Client: The target is the flagellar protein FliT from Enterobacteriaceae.

Target sequence: MTHDALRQQIESLLVAMSDSLDKQRWRRLPALHRRLMMLFAQYRDAAPSPDELADLKARLRDGFAQIIARRQARAGQLQARMEKHRQQQEGRLAYSMVNLVAEQTS

Starting minibinder: SPELLKLVLHGLEVAAFSGDGEVSDEQVAQFKFLLEIVPKPEERKEFLKILEKVANDPEAREEFREIAKLEGNSPEEIEKMLDTAEQIVKKLQ

Here is the predicted structure of the unmutated complex.
């Protein structure tokens, strides 16, 4: 397989990893990553020029940076939802205690 | 750095869930692949230091657990990632 064809398969795999994030299939990333590593090893074995190898590494770095940023954004969204849920529970408890005190003092 | 810790978490998740049982040479190779590609060359020493702390330091392990829990990992999955960190550090030495 030519290193141009391998590069196109690697590009498609980065798209598939991004698609897994869009569909919230986080557990598919390890299998996709394993395949990517194997394709990169095949690409390196096809003896690309140093410039071609450096360009592919830069493309991969950018792709992984985007994947990691999207995971971090999802984690931030989950953290915000947990904080909102905790604040709602704390407000409900405070409201209940105020009502109890008001009933006892009347 | 918080960004490098999250990169370490990503790498451990990929390695930990790429196979069953003890960490294989292939899983170590997967982690080395990420180390080669994603952090800048000048960041690699700090990345490896964070990995070592996650493997060995109780405070770093607890910080990792908190972050991994927020990303939706179960306690069992989190401990597998920490065990993977311990094994990778031993195999890199």
């Amino acid at each position: 397989m030519t290193h141009d064809a391998l590069r196109q398969q690697i590009e498609s795999l980065l798209v598939a990893m991004s698609d897994s994030l869009d569909k919230q299939r986080w557990r598919r990333l390890p299998a996709l990553h394993r395949r990517l590593m194997m394709l990169f090893a095949q690409y390196r074995d096809a003896a690309p020029s140093p410039d071609e190898l450096a360009d592919l590494k830069a493309r991969l770095r950018d792709g992984f940076a985007q994947i990691i940023a999207r995971r971090q954004a999802r984690a931030g969204q989950l953290q915000a939802r947990m904080e909102k849920h905790r604040q709602q529970q704390e407000g409900r408890l405070a409201y209940s205690m105020v009502n109890l005190v008001a009933e006892q003092t009347s | 750095s918080p960004e490098l810790l999250k990169l370490v978490l990503h790498g451990l998740e990929v390695a930990a869930f790429s196979g069953d049982g003890e960490v294989s040479d292939e899983q170590v190779a997967q982690f080395k692949f990420l180390l080669e590609i994603v952090p800048k060359p000048e960041e690699r020493k700090e990345f490896l230091k964070i990995l070592e702390k996650v493997a060995n330091d109780p405070e770093a392990r607890e910080e990792f657990r908190e972050i991994a829990k927020l990303e939706g990992n179960s306690p069992e999955e989190i401990e597998k990632m920490l065990d993977t960190a311990e094994q990778i550090v031993k195999k890199l030495q």

Consultant: None of these binders has been made or assayed, so every structure and outcome is a prediction.

Client: The first step changes binder Phe17 to Asp. What happens?

Consultant: Phe17, in helix 1, rests against target Pro30. With Asp, the design is predicted to bind more weakly than the start. No reliable pose emerges, but a small, charged group is probably a poor replacement for an aromatic ring against proline.

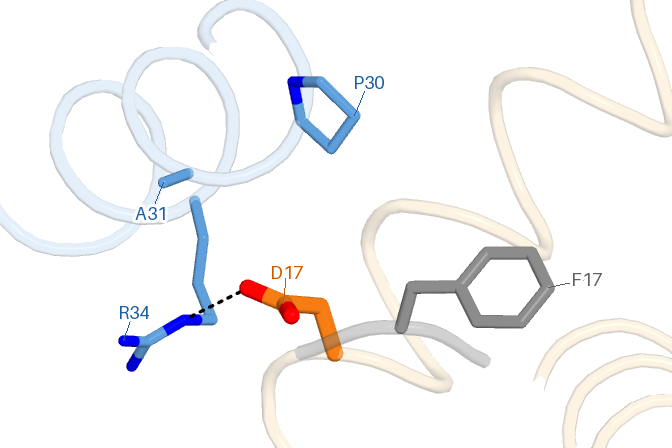
Binder Phe17 to Asp, with the old side chain in gray, the new one in orange, and target Pro30, Ala31 and Arg34 in blue. Throughout, dashed lines are the polar contacts of just the one model drawn; only those that persist from model to model count as bonds in the text.

Client: What about Ser18 to Leu together with Ala29 to Tyr?

Consultant: Ser18, in helix 1, has a backbone hydrogen bond with target Arg34, and Ala29, in helix 2, touches target Met37. Predicted affinity falls sharply, and the binder cannot be placed with confidence. Larger side chains may crowd the interface, though either substitution could be responsible.

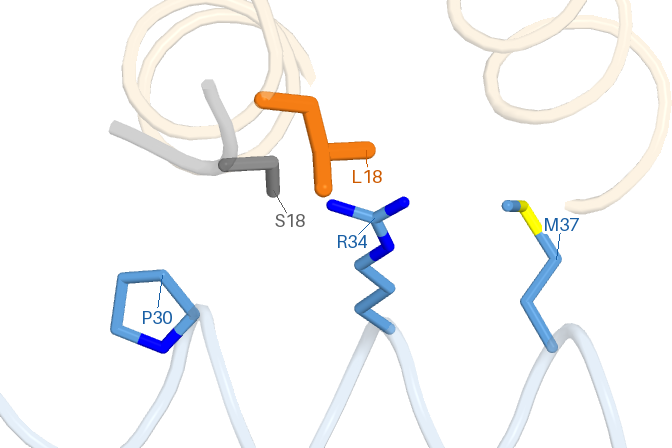
Binder Ser18 to Leu, with target Pro30, Arg34 and Met37.

Client: And Phe33 to Tyr?

Consultant: This helix 2 ring sits among target His33, Leu36, Met37, Phe40 and Phe64. The variant ranks lower, so the start remains the running best. There is no dependable pose to inspect, but burying a hydroxyl in this largely nonpolar patch is plausibly costly.

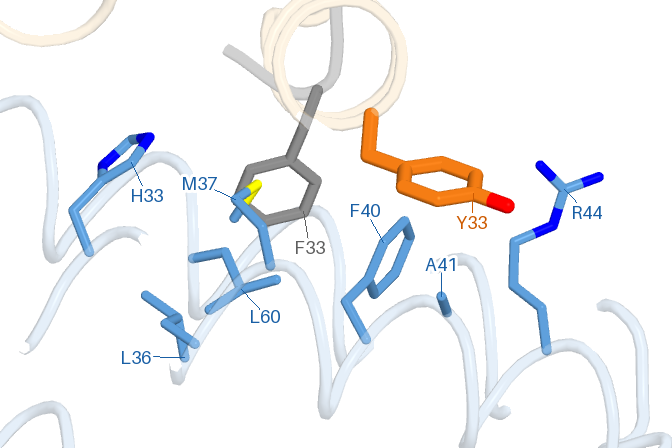
Binder Phe33 to Tyr, with target residues including His33, Leu36, Met37 and Phe40.

Client: How does Glu77 to Phe fare?

Consultant: Glu77, in helix 5, forms a salt bridge with target Arg27. Predicted affinity is about the same, and the substitution is not kept. Phe finds no lasting partner, and the binder shifts on the target. The salt bridge seems dispensable, perhaps because exposed charges are already well served by water.

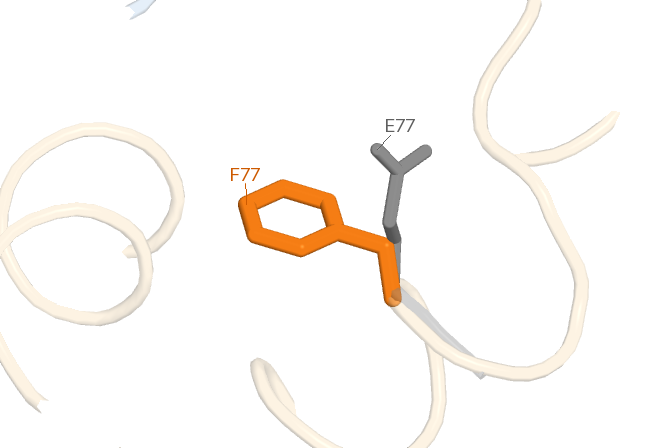
Binder Glu77 to Phe, with the old binder laid onto the new pose and no target residue near enough to draw.

Client: Next come Glu3 to Phe and Asn73 to Leu, in one step.

Consultant: Glu3, in helix 1, only grazes target Gln72, while the loop residue Asn73 hydrogen-bonds to target Arg27. This design is predicted to bind more tightly and becomes the running best, with both substitutions carried forward.

Phe3 lies against target Ala65 and Ile68, whereas Leu73 just brushes target Trp26. Binder His10 also gains contact with target Phe64. Covering nonpolar surface with the new ring is an attractive explanation, but the two contributions cannot be separated.

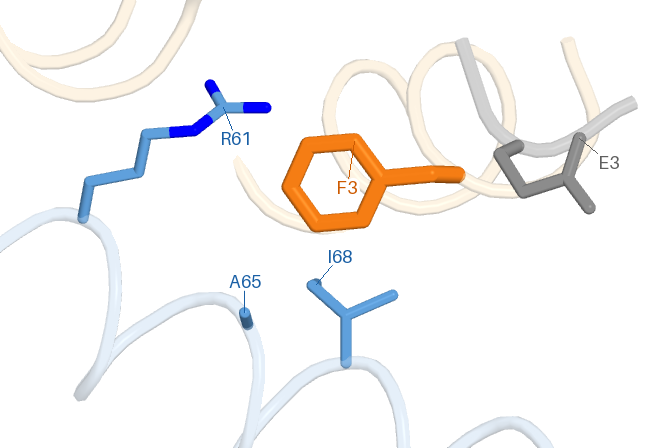
Binder Glu3 to Phe, with target Arg61, Ala65 and Ile68.

Client: What does Lys6 to Gly do on that background?

Consultant: Lys6, in helix 1, leans on target Ile68 at this point. Predicted affinity rises, and Gly6 joins the running best. Glycine itself hardly reaches target Ile68 and Gln72, but its neighbours gain contacts. Binder Pro2 makes a backbone hydrogen bond with target Gln72, Phe3 reaches target Arg61, and Leu7 meets target Phe64.

Glycine usually destabilizes a helix, and the salt bridges to target Arg27 and Arg44 are lost. Removing the long lysine may outweigh those costs by letting the helix settle against the target.

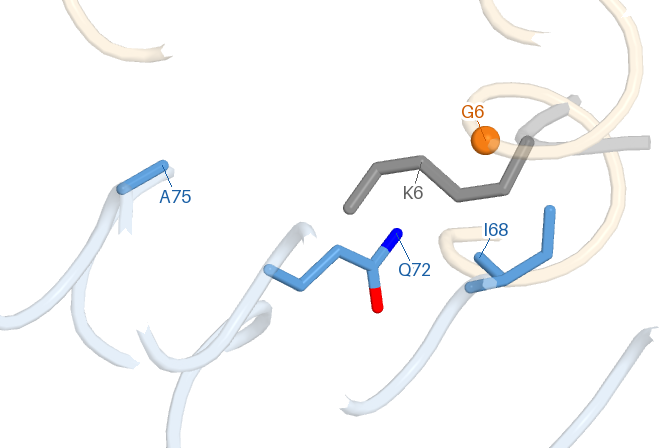
Binder Lys6 to Gly, with target Ile68, Gln72 and Ala75.

Client: Suppose Glu26 to Ala is paired with Gln30 to Asn.

Consultant: Both are in helix 2. Glu26 forms a salt bridge with target Arg34, while Gln30 hydrogen-bonds to the backbone of target Pro30 and touches target Met37. The pair is expected to reduce affinity and is dropped. Ala26 has no stable contact, and Asn30 keeps only the one with Met37. Lost charge pairing, shorter reach or both could explain it.

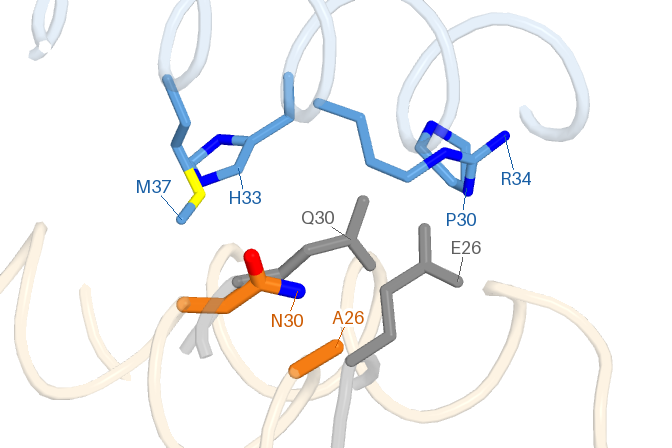
Binder Glu26 to Ala and Gln30 to Asn, with target Pro30, His33, Arg34 and Met37.

Client: What about Leu73 to Tyr?

Consultant: In the running best, this loop leucine nestles against target Trp26. The tyrosine version ranks lower. It hydrogen-bonds to target Arg71 in place of that packing, and binder Glu13 loses a salt bridge with target Arg25. The new bond apparently does not repay what is given up, so Leu stays.

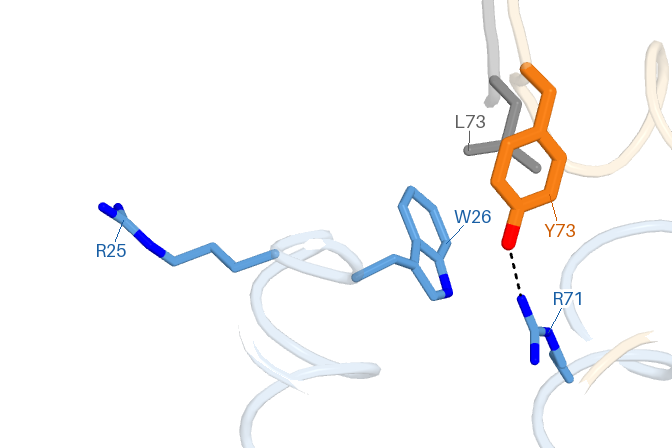
Binder Leu73 to Tyr, with target Arg25, Trp26 and Arg71.

Client: And Glu13 to Ile?

Consultant: Glu13, in helix 1, forms salt bridges with target Arg25 and Arg71 and touches target Trp26. The Ile variant is expected to be a stronger binder and takes over as the running best. Ile13 fits against target Trp26 and Leu29, and binder Phe17 gains contact with target Arg27. Despite the surrounding arginines, this spot seems to reward nonpolar packing, perhaps because a carboxylate must shed water to sit there.

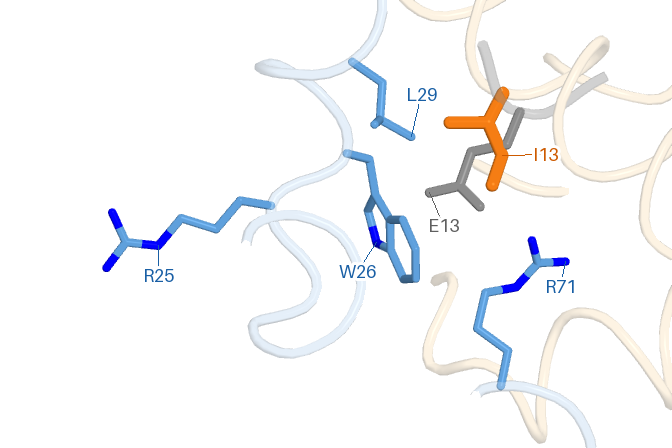
Binder Glu13 to Ile, with target Arg25, Trp26, Leu29 and Arg71.

Client: What follows from Glu26 to Gln?

Consultant: Glu26 is still paired with target Arg34. Predicted affinity hardly moves, and Glu is retained. The neutral Gln makes only glancing contact with that arginine, while binder Gln30 now lies against it. Either the salt bridge contributes little or small rearrangements make up for it.

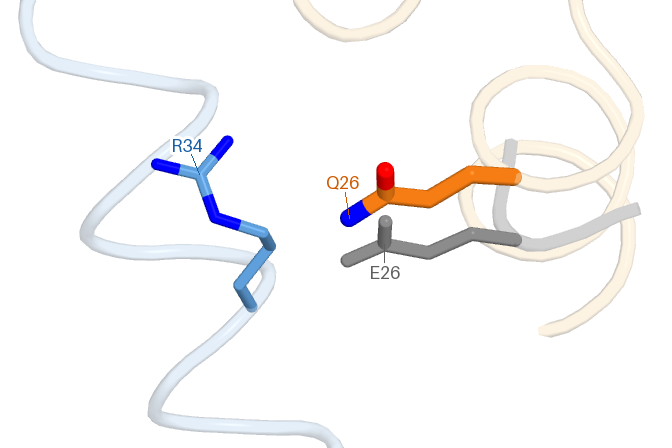
Binder Glu26 to Gln, with target Arg34.

Client: How about Glu77 to Asn?

Consultant: By now Glu77 only skims target Trp26. The design ranks level with the running best, which is unchanged. Asn skims the same residue, consistent with a peripheral position where the side chain matters little.

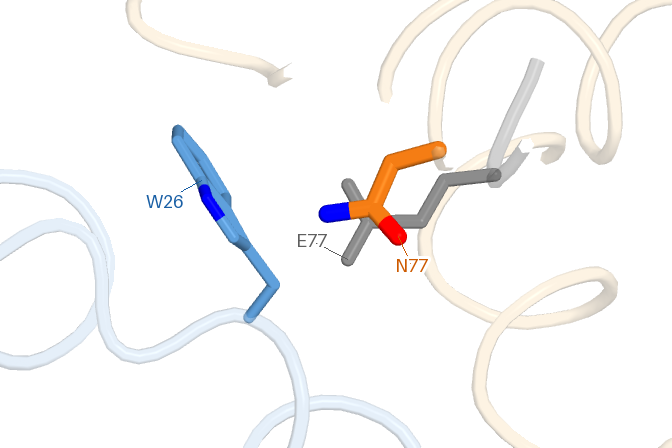
Binder Glu77 to Asn, with target Trp26.

Client: The next step is Gln30 to Leu.

Consultant: Gln30 has backbone-mediated hydrogen bonds with target Pro30 and His33, and lies against target His33 and Met37. There is no clear change in predicted affinity, so Gln stays. Leu keeps only the His33 packing, while binder His10 gains a hydrogen bond to that histidine. Such adjustments may offset the lost bonds.

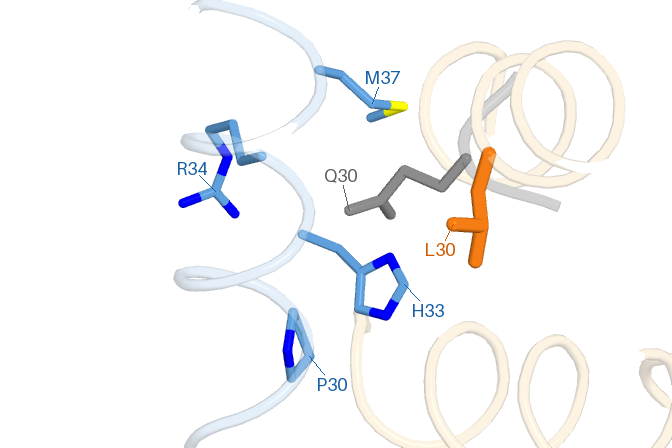
Binder Gln30 to Leu, with target Pro30, His33, Arg34 and Met37.

Client: And Glu26 to Asp?

Consultant: This shortens the side chain that pairs with target Arg34. The variant is predicted to bind about as well and is not adopted. Asp preserves the salt bridge, probably because the flexible arginine can accommodate either length.

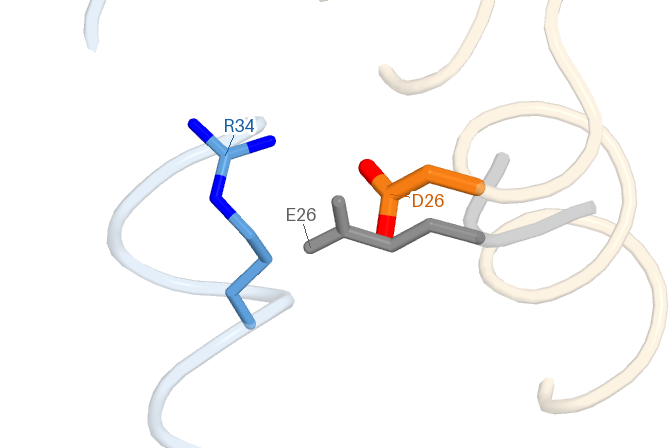
Binder Glu26 to Asp, with target Arg34.

Client: What happens with His10 to Glu?

Consultant: His10, in helix 1, rests on target Phe64. Predicted affinity falls, and His is kept. Yet Glu still touches Phe64 and adds a hydrogen bond to target His33 and a salt bridge with target Arg71, so its own contacts do not explain the result. Partly burying a charge may be costly, and binder Gln30 also loses its hold on target His33.

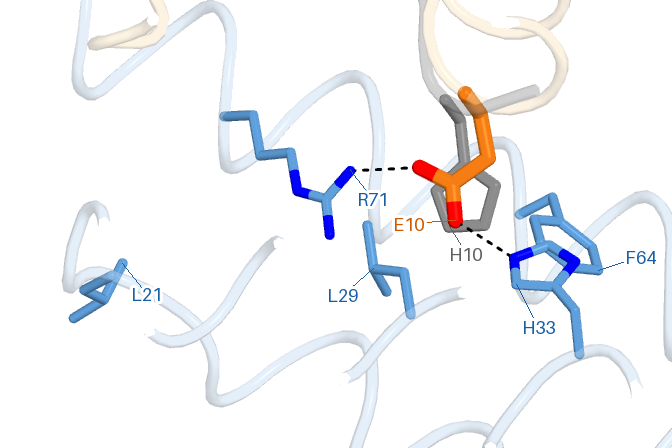
Binder His10 to Glu, with target Leu21, Leu29, His33, Phe64 and Arg71.

Client: What about Gln30 to Phe?

Consultant: Gln30 again starts with its bonds to target Pro30 and His33 and its packing against target His33 and Met37. The two designs rank about equally, leaving the running best in place. The ring covers His33 and Met37 without the hydrogen bonds. As with Leu, nonpolar contact seems able to stand in for polar bonding here.

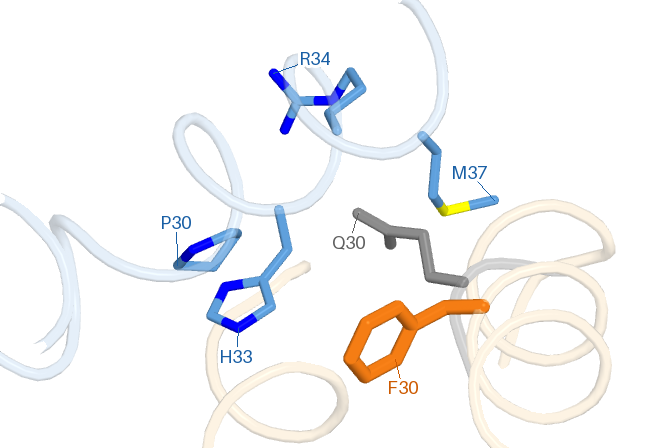
Binder Gln30 to Phe, with target Pro30, His33, Arg34 and Met37.

Client: How does Phe33 to Met turn out?

Consultant: Phe33 now presses against target Leu36, Met37 and Phe40. The Met variant is expected to be a much weaker binder and is set aside. It still reaches target Met37 and Phe40 but loses Leu36, and binder Gln30 loses its hydrogen bonds. A flexible chain probably fills this site less well than a flat ring. Together with the Tyr result, that suggests both shape and nonpolar character matter.

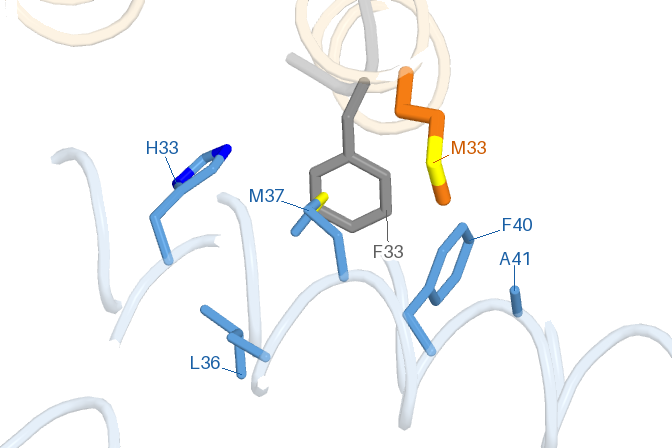
Binder Phe33 to Met, with target His33, Leu36, Met37, Phe40 and Ala41.

Client: And Phe3 to Tyr combined with Leu73 to Phe?

Consultant: Phe3 contacts target Arg61, Ala65 and Ile68, and Leu73 contacts target Trp26. The combination ranks far lower, so neither is kept. Tyr3 retains Ala65 and Ile68 but loses Arg61, while Phe73 stays on Trp26. Elsewhere, binder Leu7 comes away from target Phe64. These modest changes do not readily explain so large a drop, and neither the added hydroxyl nor the bulkier loop residue can be singled out.

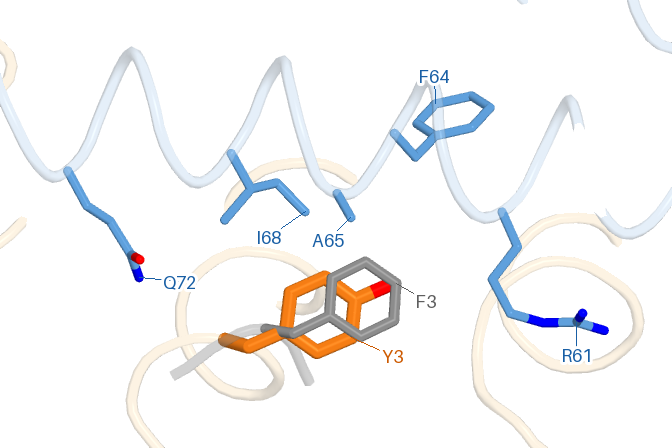
Binder Phe3 to Tyr, with target Arg61, Phe64, Ala65, Ile68 and Gln72.

Client: What does Phe17 to Arg do?

Consultant: In the running best, Phe17 lies across target Trp26 and Arg27. With Arg, the design is predicted to bind far more weakly. The new side chain keeps Trp26 but loses Arg27, possibly through repulsion between like charges. Since Asp also ranks lower at this position in the starting design, the simplest shared explanation is loss of the uncharged aromatic surface.

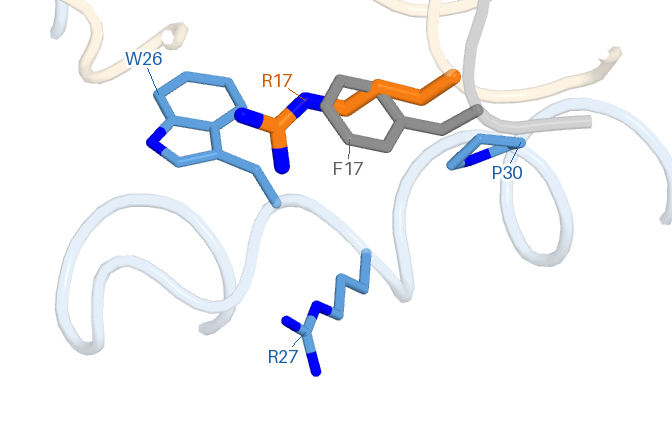
Binder Phe17 to Arg, with target Trp26, Arg27 and Pro30.

Client: Which design comes out best overall?

Consultant: The one carrying Glu3 to Phe, Lys6 to Gly, Glu13 to Ile and Asn73 to Leu. It ranks far higher than the start, and its interface is predicted with confidence.

Final sequence: SPFLLGLVLHGLIVAAFSGDGEVSDEQVAQFKFLLEIVPKPEERKEFLKILEKVANDPEAREEFREIAKLEGLSPEEIEKMLDTAEQIVKKLQ

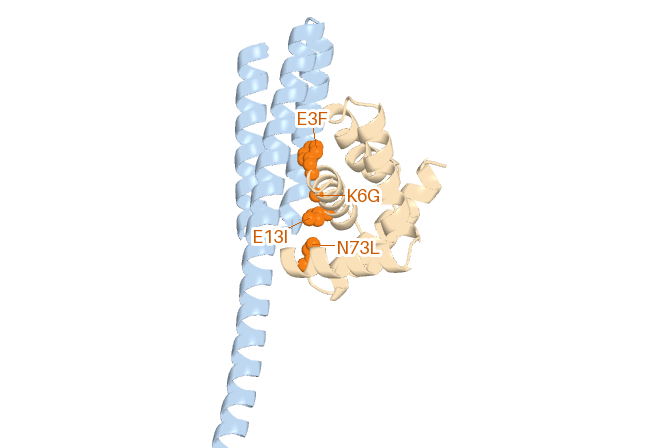
The whole final complex, with the target in pale blue, the binder in pale orange and the side chains that differ from the start as orange spheres.

Client: So what does this target want from a binder?

Consultant: The predictions favor well-fitted nonpolar contact along binder helices 1 and 2. The clearest preferences are Phe33 against target Leu36, Met37 and Phe40, Phe17 against target Trp26 and Arg27, and Ile13 against target Trp26 and Leu29. Phe3 on target Ala65 and Ile68 and Leu73 on target Trp26 are favored as a pair. Gly is preferred to Lys at binder position 6, apparently to leave room for its neighbours. Binder Leu7, His10, Leu34 and Ile37 surround target Phe64, though of these only His10 is varied.

Binder positions 26, 30 and 77 are more forgiving. Position 26 accepts Gln or Asp, position 30 Leu or Phe, and position 77 Phe or Asn, all without a predicted gain.

The predictions argue against Asp or Arg at binder position 17, Glu at 10, Tyr or Met at 33, and Tyr at 73. They also disfavor pairing Leu18 with Tyr29, Ala26 with Asn30, or Tyr3 with Phe73. Although this face of FliT is rich in arginine, they favor covering its nonpolar patches with side chains of the right shape over matching every charge.